A surface that mixes carboxylates with aromatic and aliphatic side chains poses a chemical problem: a binder must cover the greasy parts while compensating polar groups for the water they lose. Our example is a site made of strands and loops on a DUF1579 domain-containing protein from Amycolatopsis, and the binder is an antibody Fv.

Target sequence: MDTRLIGYWSDQEVHPGSPEYTELGFRADGSGWMYWASWSTEFVVHRFGWHLPAPGMLIGRLHLTVGGEWSMDGGDVTHLAEYREEVDTVVELGWAIGPGPELTLDRPLDDALGGRRFRPVEEGGTDPTPAGA

Starting Fv: VH: QVQLLQSGAELVRPGSSVKISCKASGYTNKYSKNHWVKQRPGQGLEWIGQIRPETGRTHYNGNFRDKATLTADKSSSTAYMHLSSLTSEDSAVYFCARDNLGIGAFEYWGQGTLVTVSA VL: DIQMTQSPASLSVSVGETVTITCRASENIGNVLIWYQQKQGKSPQLLVYAADILEDGVPSRFSGSGSGTQYSLKINSLQSEDFGSYYCQHQSRSSSTFGAGTKLEIK

Structure prediction before any mutation:
Amino acid sequence: MDTRLIGYWSDQEVHPGSPEYTELGFRADGSGWMYWASWSTEFVVHRFGWHLPAPGMLIGRLHLTVGGEWSMDGGDVTHLAEYREEVDTVVELGWAIGPGPELTLDRPLDDALGGRRFRPVEEGGTDPTPAGA
Amino acid sequence: QVQLLQSGAELVRPGSSVKISCKASGYTNKYSKNHWVKQRPGQGLEWIGQIRPETGRTHYNGNFRDKATLTADKSSSTAYMHLSSLTSEDSAVYFCARDNLGIGAFEYWGQGTLVTVSA
Amino acid sequence: DIQMTQSPASLSVSVGETVTITCRASENIGNVLIWYQQKQGKSPQLLVYAADILEDGVPSRFSGSGSGTQYSLKINSLQSEDFGSYYCQHQSRSSSTFGAGTKLEIK
């Protein structure tokens, strides 16, 4: 089993100054999440199960989408969920980890939101998603 | 590319109502919202409200909460604005717009619908 | 509600000049600031988002800047096609506010 994907990943350092931000989490238990947020204070979370059926191939099974608005108060981010949708969507992606390390997906996990190139979240990184997502 | 086509101009009497449509064609992002904007002759832009077509959830400028009602039909990719109890102050061009959620801006605009309220 | 104070209301300038339009927010808006151009009789068109990022296809003579409560749109070496009205906008989580606009006219 290729364990290099396990961990937290962000595209913030790949696209500095971007008005949008994407983070991915891949847990060893086969669960994962995608967090997207924008400067217009919108956010979307996808929860998914994942597995690696072949070298360089990732299958994600999305089961939950939560979206809403975020706000910042004194450096703390608060999320207000406005909708929650149970889904059953399978996505199939090519993936690779190159120098850096840099994670590259051959297409975004959600085509409507983007996010294809990522760097590891440094020590102390946490799941940025709101409670209840 | 998204293109927004609005319904045609309306000439109506005070006290009546009007419903303006805005049909989207091309690729549509399910997270994006439709917005409505008022512009009186020679005046600036005034935001009326927004609707997320996927969920039907709306938010309004408080000045328009008793004036405008926003709906959407996602199967036909059409958003609607109903204006009620029309007065001469409602005479304006009304634009629909579609945001790009990733950049937070109104990236696509309809051509505008002129509403003239005349006794 | 956040208020956007845009100035000047109108400006008479010649082709080739440099123009600066300003927008002041009633509170810190965290660079959630957008600029639109509207030519007479036409729909608005997006110029700048996130305070300083140009929309694709917008000429590089346009630039946005600012932070906090103070923002500016600058047009270097004005061209004849740049005359029209300009609007700033702030979007928050459930509302949107436009500035009153700036009419840019040929001197």

All structures here are models, and every effect on binding is computed rather than measured. Heavy and light chain residues carry the prefixes H: and L:, while target residues have none. Numbering runs sequentially along each chain. Each mutant is built on, and compared with, the best design so far, called the reference. We begin with the starting Fv, which the model cannot place reliably on the target.

## Mutant 1: H:Y31F

H:Y31F, in CDR-H1, underperforms the reference in silico. The replacement keeps the aromatic ring and removes its hydroxyl. Neither design settles into a trustworthy binding mode, so we have no contacts with which to explain the loss. The tyrosine stays.

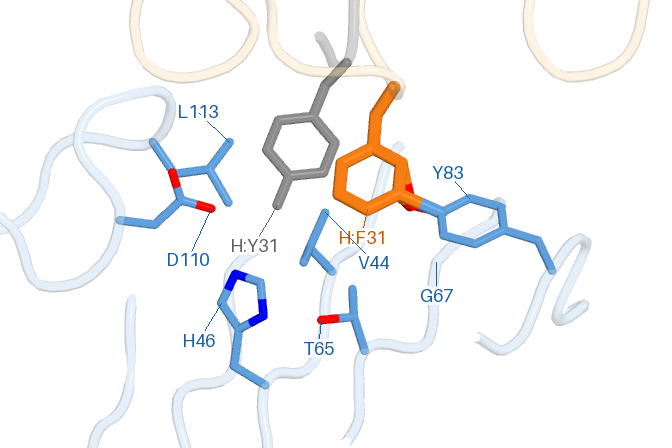
H:Y31F near target V44, H46, Y83 and D110, with the old side chain gray, the new one orange and target residues blue. The close-ups each come from a single predicted structure, whose polar contacts are dashed; a bond that most other predictions lack is treated as absent in the text.

## Mutant 2: L:N31K

With L:N31K in CDR-L1, the Fv outperforms the reference in silico. The complex now has a credible arrangement, in which the lysine just grazes W39. A positive charge may suit this acidic target in general, but so light a contact does not explain the gain. This mutant becomes the reference.

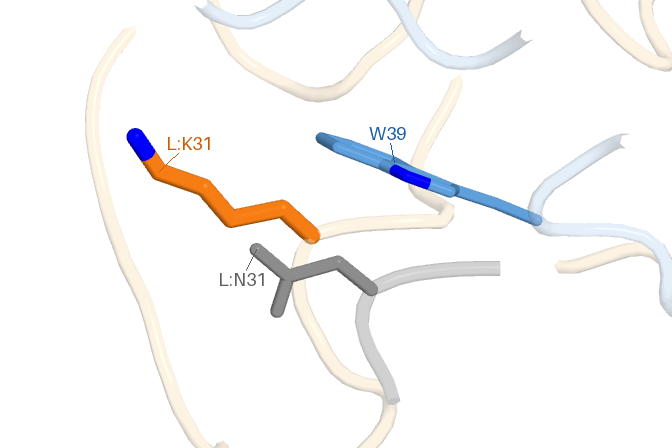
L:N31K shown with target W39.

## Mutant 3: H:Y31L

H:Y31L underperforms by a wide margin in silico. In the reference, this tyrosine rests against V44, Y83, A112 and L113 and hydrogen-bonds to H46 and D110. Leucine is hydrophobic too, but it is shorter and has no polar tip, and with it the model again fails to place the Fv reliably. We infer that the tyrosine anchors the complex, and we keep it.

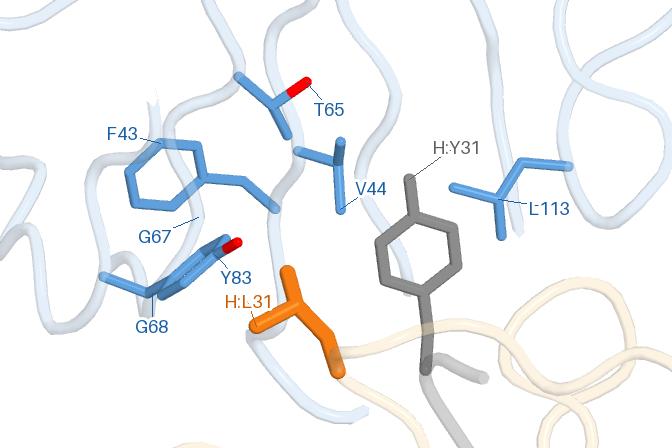
H:Y31L with target residues including V44, Y83 and L113.

## Mutant 4: H:E54L

In CDR-H2, H:E54L strongly outperforms the reference in silico. The glutamate lies close to E85, a carboxylate facing a carboxylate, whereas the leucine leans on the ring of Y83. Relief of repulsion and new hydrophobic contact probably both help, though one replacement cannot separate them. H:L54 is carried forward.

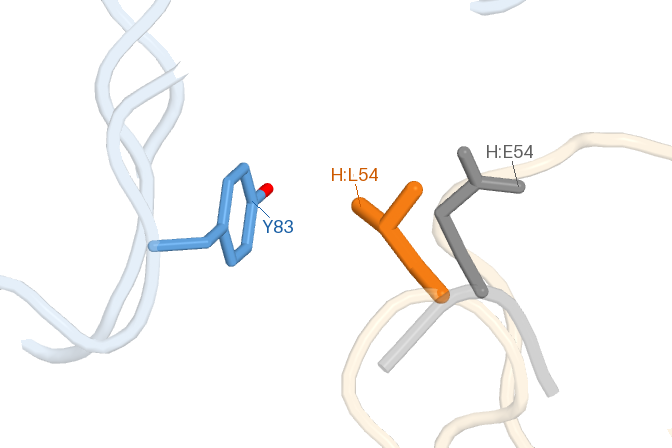
H:E54L shown with target Y83.

## Mutant 5: H:N29M

Back in CDR-H1, H:N29M underperforms badly in silico. The asparagine sits against A112 and hydrogen-bonds to its backbone, while methionine finds no lasting contact. The hydrogen bond from H:Y31 to H46 also disappears, suggesting that the change disturbs a neighbour in the loop. The reference is unchanged.

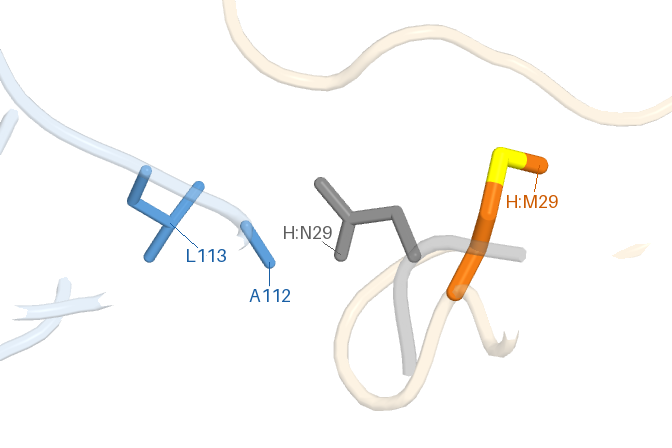
H:N29M beside target A112 and L113.

## Mutant 6: L:R93A

The CDR-L3 replacement L:R93A outperforms the reference in silico, and the gain is large. Arginine lies against E42 and E69 and forms a salt bridge with E69. Alanine gives up that bridge but still touches both residues, and its backbone now hydrogen-bonds to the S40 backbone and to T41. Elsewhere, L:V32 gains contact with S40 and L:S94 a hydrogen bond to E69, while H:T55 loses its packing against E82.

The smaller side chain plausibly lets the loop sit closer. An exposed salt bridge competes with water and can be worth less than a snug backbone fit. This mutant is the new reference.

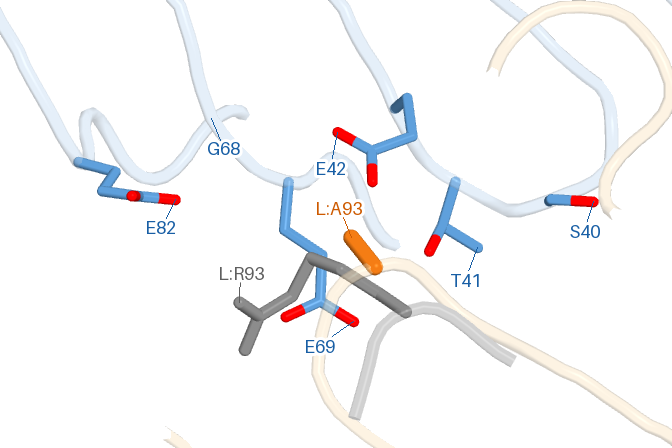
L:R93A with target S40, T41, E42 and E69.

## Mutant 7: L:S92E

L:S92E, also in CDR-L3, performs about level with the reference in silico. Serine only brushes S40, T41 and E69. Glutamate makes firmer contact with T41 but brings its charge near E69. The effects may cancel, or both may be small. We retain serine.

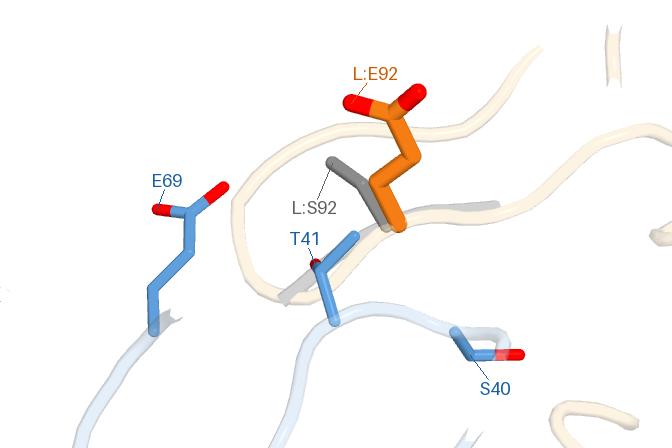
L:S92E with target S40, T41 and E69.

## Mutant 8: H:Y31L

Made on the current reference, H:Y31L again underperforms heavily in silico. This time the complex holds together, so we can inspect the damage. Leucine still meets V44 and Y83, but loses A112, L113 and the hydrogen bonds to H46 and D110. H:N29 trades its bond to the A112 backbone for one to D110, and both the packing of H:R52 against E82 and the H:T55 hydrogen bond to E82 are lost.

Since phenylalanine also loses ground here, albeit in an unreliable model, the site seems to need the hydroxyl as well as the ring. Tyrosine remains.

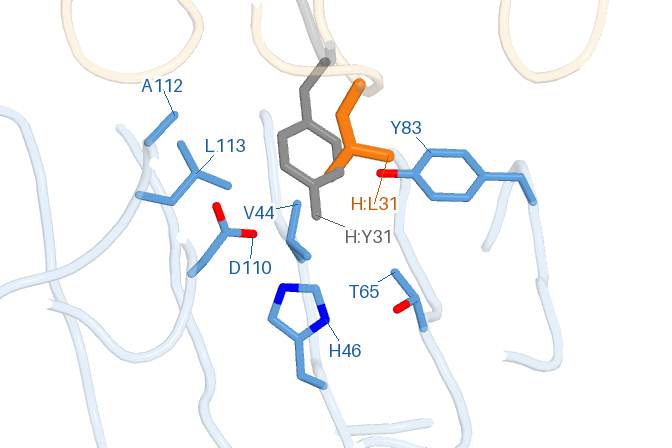
H:Y31L among target V44, H46, Y83, D110, A112 and L113.

## Mutant 9: L:S94T

In silico, L:S94T is roughly on a par with the reference. This CDR-L3 serine hydrogen-bonds to E69, which threonine scarcely reaches. Losing the bond costs little, so it is probably a minor part of the gain from L:R93A. The replacement is not adopted.

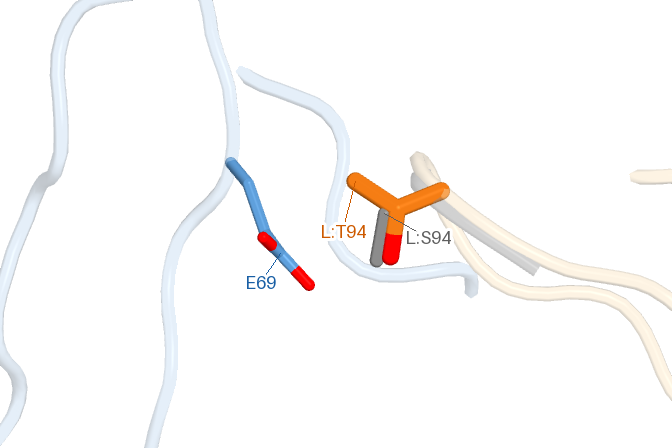
L:S94T shown with target E69.

## Mutant 10: H:L101M

Moving to CDR-H3, H:L101M makes no appreciable difference in silico. Both side chains nestle against W36 and E42, and both residues hydrogen-bond through their backbone to S38. The mutant adds a backbone bond to S40 without evident benefit. Either nonpolar chain appears adequate, and leucine stays.

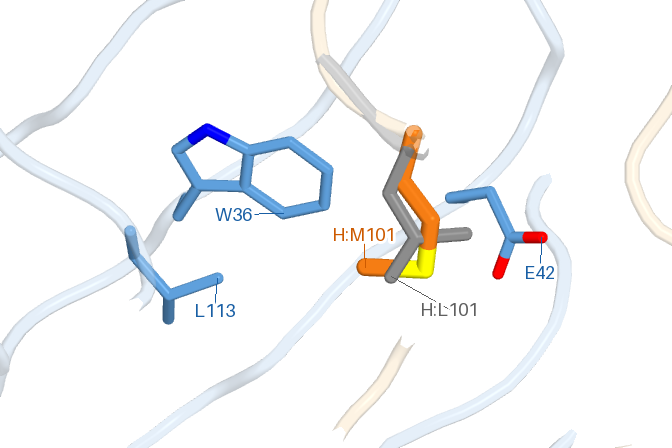
H:L101M with target W36, E42 and L113.

## Mutant 11: H:N29V

H:N29V underperforms in silico. Valine preserves contact with A112, but its side chain cannot hydrogen-bond to that residue's backbone. Methionine, which keeps neither interaction, suffers a larger loss, so packing and hydrogen bonding probably each contribute. Asparagine is kept.

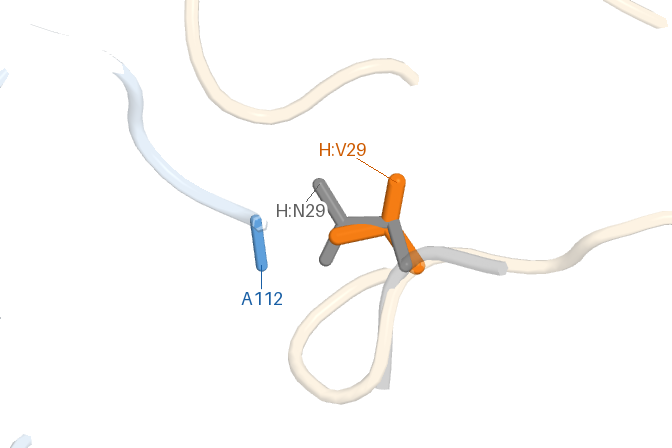
H:N29V shown with target A112.

## Mutant 12: H:G102D

The CDR-H3 mutant H:G102D underperforms severely in silico. Glycine skims P19, E20, W36 and S38. Aspartate presses against E20, putting two negative charges together, and the framework residue L:Y49 loses contact with P19. Repulsion is a likely cause, although added bulk or the loss of glycine's backbone freedom could also matter. The reference stands.

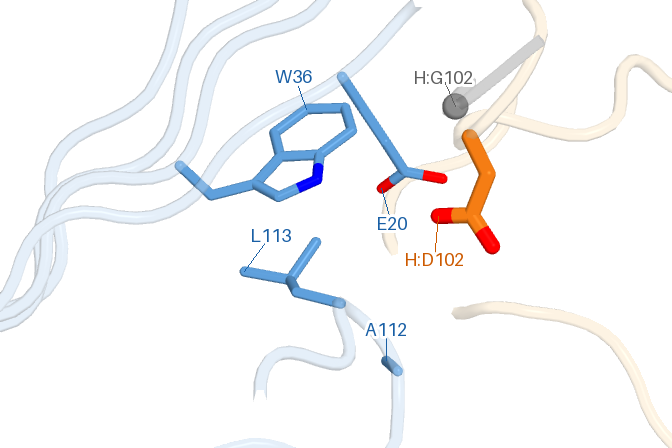
H:G102D with target residues including E20 and W36.

## Mutant 13: H:L101E

With H:L101E, the Fv underperforms the reference in silico. Its contacts match those of methionine: packing against W36 and E42, and backbone bonds to S38 and S40. H:T55 even regains packing against E82. Contacts alone therefore do not explain the loss. We suspect the cost of drawing a carboxylate out of water to sit beside a tryptophan and another glutamate. Leucine is retained.

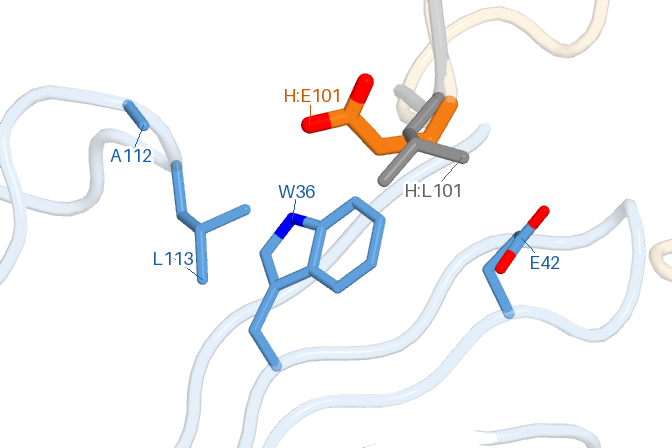
H:L101E with target W36, E42, A112 and L113.

## Mutant 14: L:S92T

L:S92T leaves performance in silico essentially unchanged. Threonine, like glutamate, turns serine's glancing contacts into packing against T41, but without the charge. Since neither helps, extra contact with T41 seems to be worth little. Serine stays.

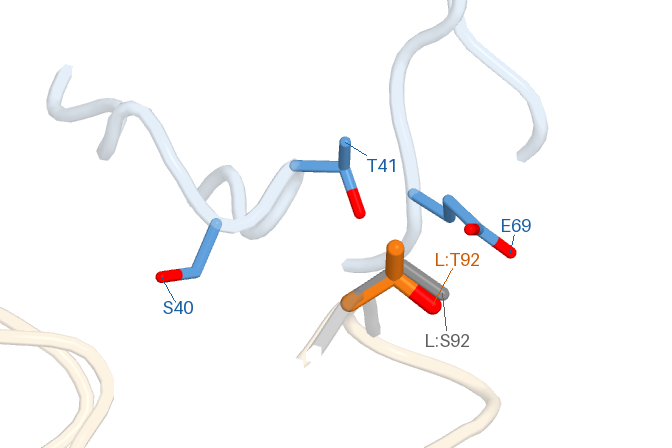
L:S92T with target S40, T41 and E69.

## What the site asks of a binder

The best design overall is mutant 6, which carries H:E54L/L:N31K/L:R93A. It far outperforms the starting Fv in silico, and its interface is modelled with confidence.

Final Fv: VH: QVQLLQSGAELVRPGSSVKISCKASGYTNKYSKNHWVKQRPGQGLEWIGQIRPLTGRTHYNGNFRDKATLTADKSSSTAYMHLSSLTSEDSAVYFCARDNLGIGAFEYWGQGTLVTVSA VL: DIQMTQSPASLSVSVGETVTITCRASENIGKVLIWYQQKQGKSPQLLVYAADILEDGVPSRFSGSGSGTQYSLKINSLQSEDFGSYYCQHQSASSSTFGAGTKLEIK

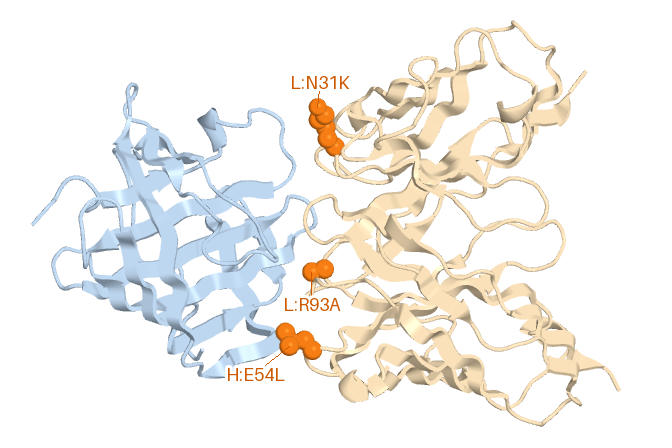
The whole final complex, with the target pale blue, the binder pale orange and side chains that differ from the start as orange spheres.

The predictions favor tyrosine at H:31, with its ring on the patch formed by V44, Y83, A112 and L113 and with hydrogen bonds to H46 and D110. Beside it, they favor asparagine at H:29 to engage the A112 backbone. Nonpolar side chains suit the aromatic residues: leucine at H:54 against Y83, and leucine or methionine at H:101 against W36. In the light chain, lysine is preferred to asparagine at L:31, where it lies on W39, and a small residue at L:93 appears to let the backbone pair with S40 and T41. Positions L:92 and L:94 tolerate the replacements tried.

In the final model, H:K33 forms a salt bridge with E42, and H:R52 with both E42 and E82, though neither position is tested. The predictions argue against carboxylates at H:54, H:101 and H:102, each near a target glutamate, and against trading the hydrogen-bonding side chains at H:29 and H:31 for purely hydrophobic ones. They also disfavor arginine at L:93: even on an acidic surface, a salt bridge may not repay the room it takes.